Student: The binder covers a patch of helices, strands and loops on RecO, a DNA repair protein from Methylacidiphilum.

The target sequence is: MKKESNHILSTTGIAFRKYPYSESSSILYWISSLGCIKTLAKGARKTGKSSFAPIDLFYECELTFYVPKISDLYLLKEYQIIDPMLGLRKDWATFLCSTYFIELVVQTAEERTPIPECYTLLQKALAFIQKKPVSLKVIDRYEERLLSIHGLEGGKIEQLMGQASGGGKKLWETRKRLVDSLGL

The starting minibinder is: MSEKIDEKKVEEILKMGESLSDGTEIPSERANRMLRKKGDKPYIAVHDSWTGNAVDIDLKDKESVIKKLKEFSKNPKEVVEDLIKAYEKKKQ

Computed backbone of the complex, before any changes:
Amino acid sequence: MKKESNHILSTTGIAFRKYPYSESSSILYWISSLGCIKTLAKGARKTGKSSFAPIDLFYECELTFYVPKISDLYLLKEYQIIDPMLGLRKDWATFLCSTYFIELVVQTAEERTPIPECYTLLQKALAFIQKKPVSLKVIDRYEERLLSIHGLEGGKIEQLMGQASGGGKKLWETRKRLVDSLGL
Amino acid sequence: MSEKIDEKKVEEILKMGESLSDGTEIPSERANRMLRKKGDKPYIAVHDSWTGNAVDIDLKDKESVIKKLKEFSKNPKEVVEDLIKAYEKKKQ
């Protein structure tokens, strides 16, 4: 850090991907009102007596990070957990639903044009399913609002999914598994 | 991945799946992996934090389970260990 002249930014984000970078560090991807942010989180893999609590998927955090001039890998300076969203882990249907809601925003996001309303919708939807059962009505309402944000009022979610890589095949498969998990 | 799936633990998961009652769900501690039975078909449901994929894997035989875990998860050893821990906790 001392050899780079970086500026510091802060935002709120939700972790949606995590993978190892070293023995004690992880790379974390966040969805935020600023778009998707990729961070190196030193010490995020430690368990037991660590000076930092480990970060897990779907935690909502206040983030402060260094933004290097050349790299899209930001260095996580500090974080504060706002909501670990433990209610998303209450059952498989809820966990799948959170995955689907997040991936739908992430995979249809235009990288150069963040849409803060998508993040706000996601925050509210995740808060709702922590406390209430997942149902087709909940899924349909989320999709309807997301379509409206993208200017596709009255459309089908497949139209939005078509903007994702591979024509949205992975998103549709995730949706199918989610619906099947409801036992309908 | 330098670490391999413990094939004996996969055999344990197959036996655990055979022993489940219809409709049983046994979640891992973080609920991102699940041992389930629907009808007479035991399976595992898995989410992978590295790829973001979620899949169902039928518990047919050891070789097919190992193959599918390697295809769909970047950390298949952790999946196996989490499922065994979940089952053992439920038995208590």

How do they meet?

Tutor: The binder's M34, A45 and H47 gather around target W92, with H47 and N32 against target F95. Binder R30 forms a salt bridge with target D56, while S49 and W50 meet the target's K18 to P20 stretch. Structures and outcomes here are computed, not measured, with each swap judged by how a model rates the interface.

Student: What does the first step, R30->A/H47->N, do?

Tutor: It gives a poorer predicted binder, with no reliable placement. Alanine cannot keep the salt bridge, and asparagine offers target W92 and F95 less surface, so either could be responsible. The start remains our baseline, the best design so far.

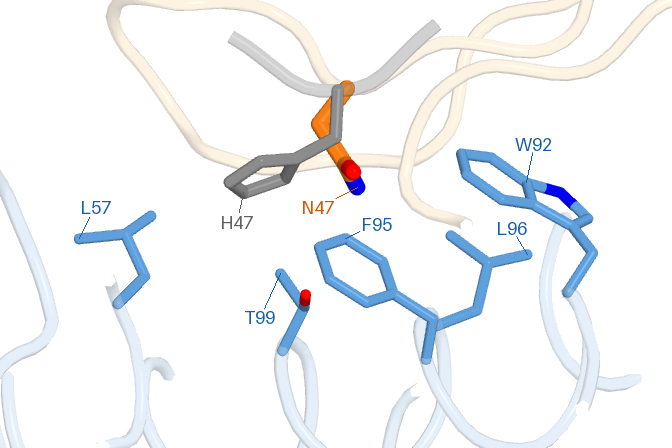
H47->N on the earlier pose, with the old side chain gray, the new one orange, and target residues including W92 and F95 blue. Throughout, dashed lines are the polar contacts of just the one model drawn; the discussion ignores those that don't recur across predictions.

Student: And G52->K?

Tutor: The calculation disfavors it, and the pose becomes uncertain. G52 only grazes target R17, T99 and E103, perhaps in a space too tight for lysine.

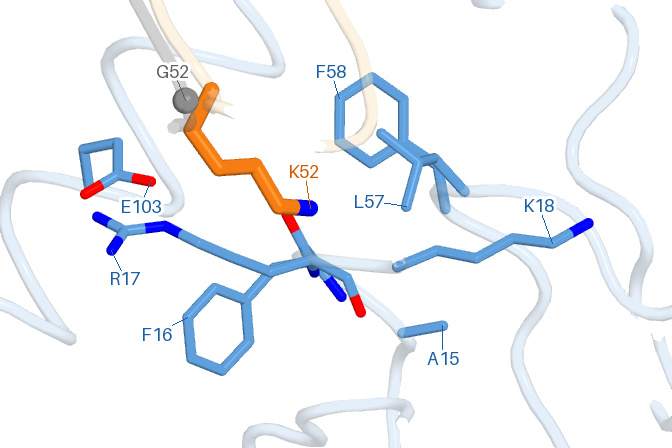
G52->K on the earlier pose, near target R17 and E103.

Student: What about H47->Q/S49->P?

Tutor: That is predicted to bind worse, with no dependable pose. Glutamine removes the ring lying against target W92 and F95, and proline lacks serine's hydrogen-bond donors for target K18. Either loss might matter.

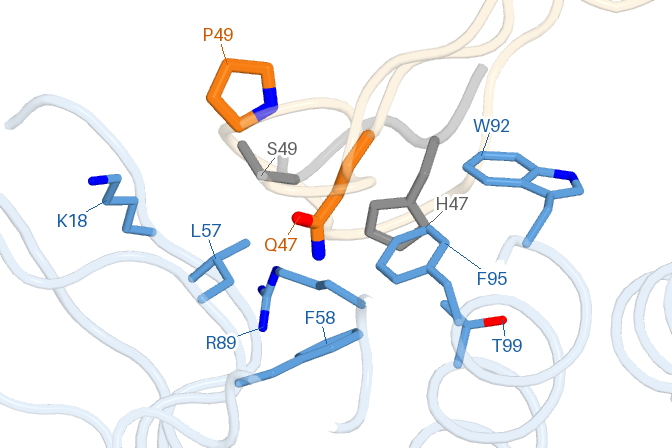
H47->Q/S49->P with target K18, W92 and F95.

Student: How does N32->Q/D56->S fare?

Tutor: It comes out behind in the prediction. Binder N32 rests on target F95 and binder D56 brushes target R177, but the variant's placement is too uncertain to explain the result.

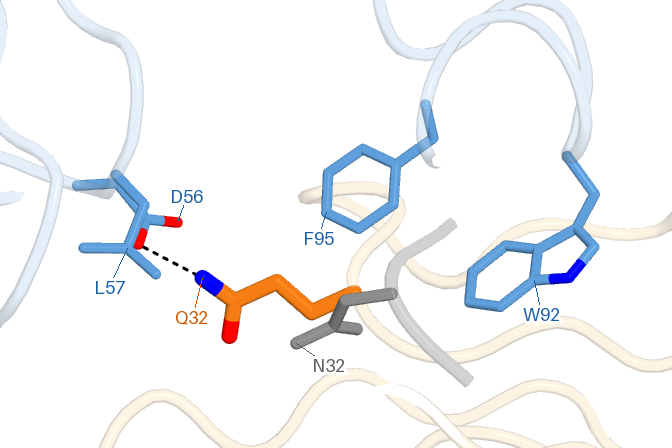
N32->Q near target W92 and F95.

Student: What happens with A45->F?

Tutor: The prediction is about level, so the start stays. Phenylalanine meets target W92 as alanine does, but the binder shifts: its E29 pairs with target R45 while its N32 leaves target F95. Gains and losses may cancel.

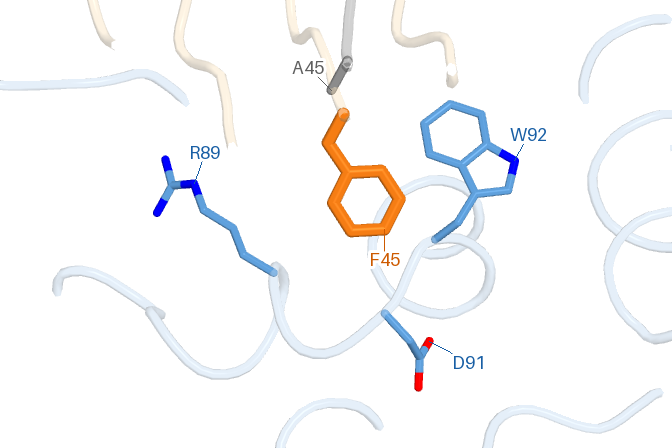
A45->F near target W92, with the old binder laid onto the new pose.

Student: And M34->F/V46->L?

Tutor: This pair is strongly favored by the calculation and becomes the baseline. F34 keeps methionine's contact with target W92 and adds D91, while L46, like valine, hardly reaches W92. Binder E25 and R36 gain hydrogen bonds to the target backbone at W92 and S181, respectively. The broader contact may help, but neither swap can be credited alone.

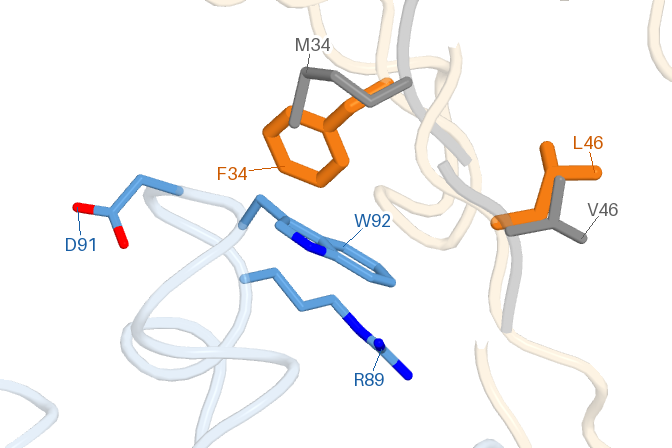
M34->F/V46->L with target D91 and W92.

Student: From there, what does A45->L/H47->F do?

Tutor: It is predicted to bind far worse. L45 still touches target W92, while F47 trades W92 for L57 and keeps F95 and T99. The binder shifts, and its R30 loses bonds to target D56 and R89. Two enlarged neighbors may crowd this surface.

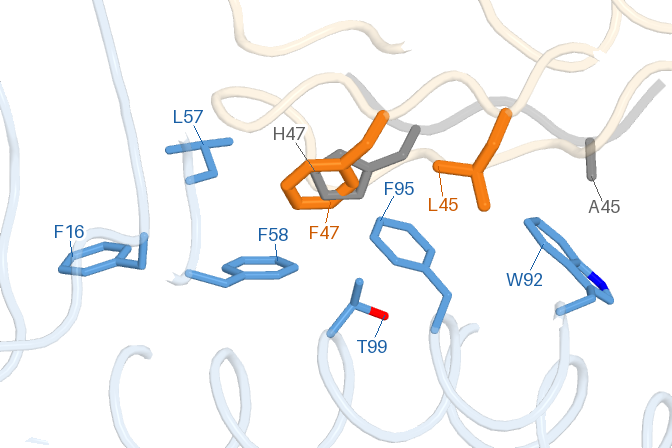
A45->L/H47->F with target L57, W92 and F95.

Student: What about R36->N/W50->M?

Tutor: It falls far behind in the prediction. M50 retains contact with target Y19 and P20, but N36 scarcely reaches target W92 and loses the S181 bond. Binder R30's salt bridge also goes. Shortening position 36 is one plausible cause.

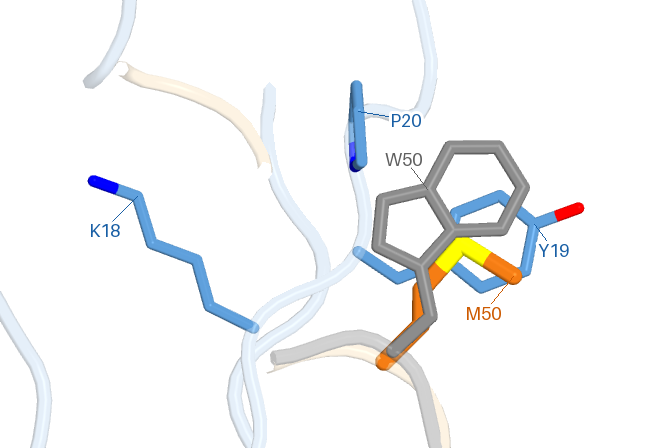
W50->M beside target Y19 and P20.

Student: And R36->Q alone?

Tutor: That is also a far poorer predicted binder. Glutamine only skims target D91 and W92, the S181 bond disappears, and the binder moves, again breaking R30's salt bridge. Arginine's long reach and flat tip probably suit the W92 ring.

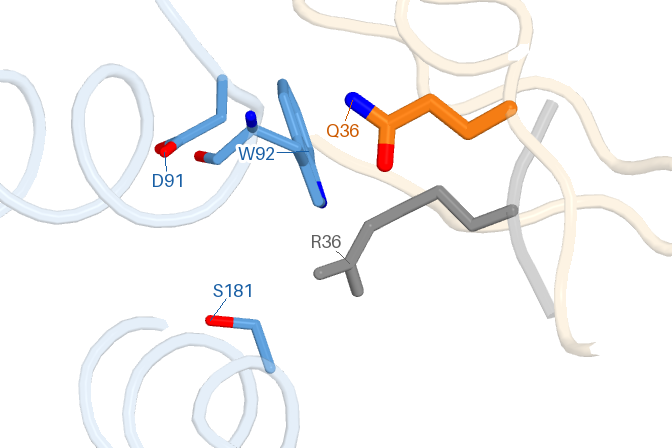
R36->Q with target D91, W92 and S181.

Student: How about N32->G/H47->F?

Tutor: It comes out far ahead in the prediction, and both swaps join the baseline. F47 keeps histidine's contacts with target W92, F95 and T99 and adds L57, a largely nonpolar patch suited to a phenyl ring. Position 32 remains peripheral, but the backbone of binder A31 now bonds to target D56. Glycine may let the loop adjust. Since H47->F fares badly alongside A45->L, its surroundings seem to matter.

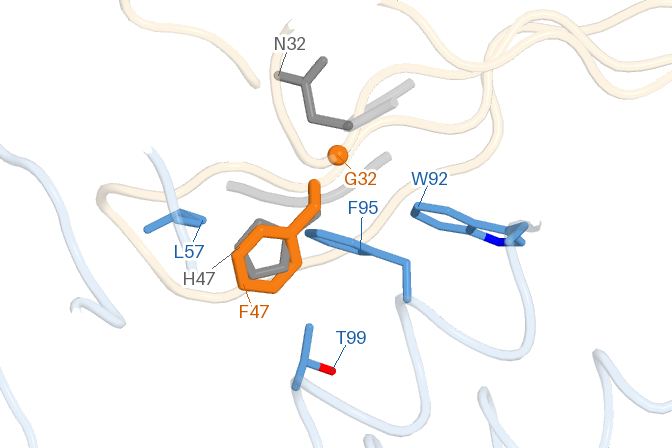
N32->G/H47->F with target L57, W92, F95 and T99.

Student: What does E25->V/R36->K do?

Tutor: The calculation strongly disfavors it. V25 still touches target D91, without the like-charge pairing, and K36 still lies against target W92. These contacts do not explain the drop.

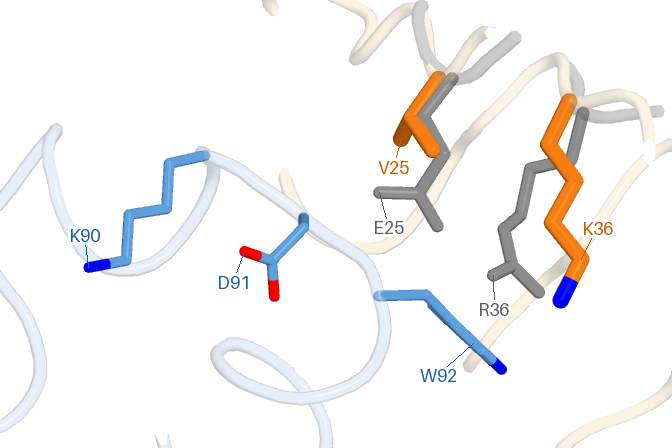
E25->V/R36->K near target D91 and W92.

Student: And A54->L?

Tutor: It is predicted to bind worse. Leucine keeps alanine's contacts with target W92 and R177 and adds L96, yet binder F47 loses target W92 and binder A31 loses target L57. Extra bulk may unsettle the packing nearby.

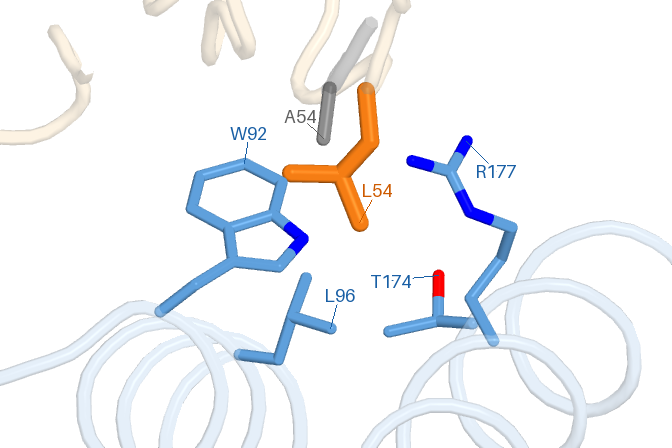
A54->L with target W92, L96 and R177.

Student: What about W50->G/A54->W?

Tutor: This step gives a far poorer predicted binder that cannot be placed reliably. Glycine removes the ring covering target Y19 and P20, and tryptophan may overfill the space beside target W92 and R177.

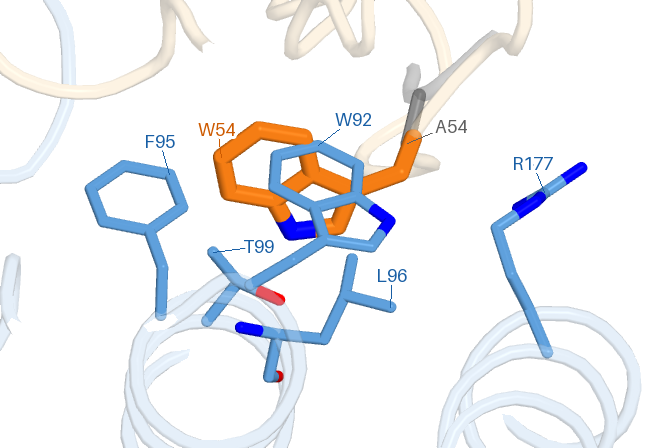
A54->W on the earlier pose, near target W92 and R177.

Student: How does F34->M fare?

Tutor: It is a better predicted binder, so the baseline returns to methionine here. M34 keeps target D91 and W92 but gives up R89 and F95, while binder S49 and W50 gain contacts with target R17. A flexible side chain may let the binder settle better now that G32 and F47 are present.

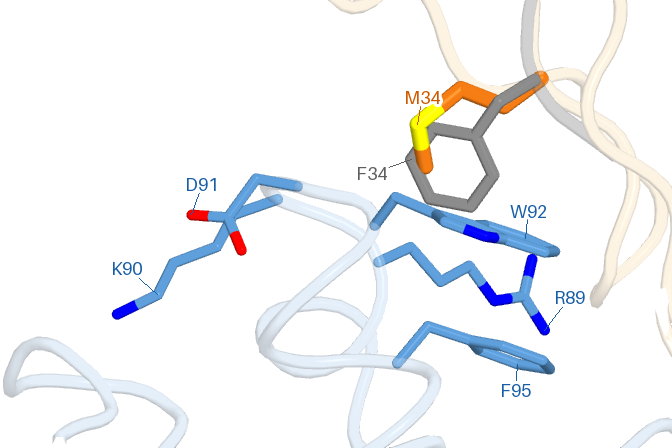
F34->M with target R89, D91, W92 and F95.

Student: And A31->P/W50->E?

Tutor: The prediction puts it far behind. P31 touches target D56, R89 and F95 but loses the backbone bond to D56, consistent with proline's missing amide hydrogen. E50 keeps target Y19 and bonds to R17 through its backbone, but no longer covers R17 and Y29. Either swap could be costly.

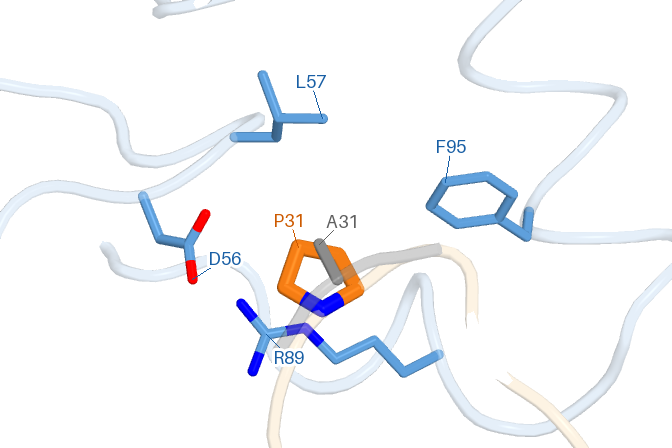
A31->P with target D56, L57, R89 and F95.

Student: Which design leads overall?

Tutor: The baseline after F34->M, which differs from the start by N32->G/V46->L/H47->F. It is predicted to bind far better than the start, with a confidently modelled interface.

Its sequence is: MSEKIDEKKVEEILKMGESLSDGTEIPSERAGRMLRKKGDKPYIALFDSWTGNAVDIDLKDKESVIKKLKEFSKNPKEVVEDLIKAYEKKKQ

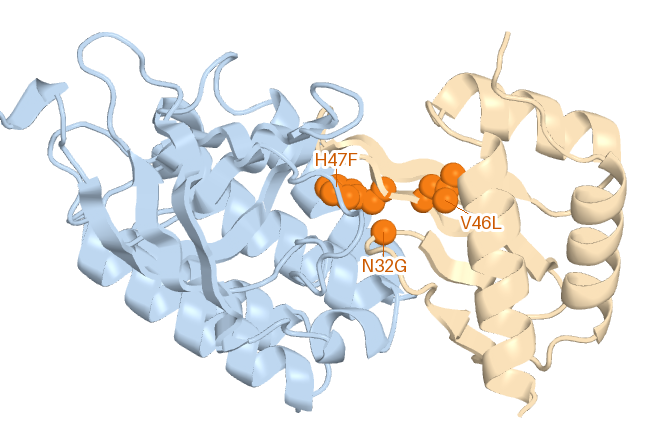
The final complex, with the target pale blue, the binder pale orange, and side chains differing from the start as orange spheres.

Student: So what does this target want from a binder?

Tutor: The predictions favor surrounding target W92 with a flexible M34, a long R36 and A45, where phenylalanine brings no gain. They favor aromatic F47 against target L57, F95 and T99, together with G32. L46 comes along, though its own contribution is unresolved.

At the edges, the favored design uses A31's backbone to bond to target D56, polar S49 to bond to target R17 and K18, and W50's broad ring to cover target R17, Y19 and Y29. Small G52 and A54 sit by target R177.

Single swaps argue against lysine at binder position 52, leucine at 54 and glutamine at 36. Paired swaps suggest, less firmly, avoiding proline at 31 or 49, replacing W50, or enlarging 45 and 47 together.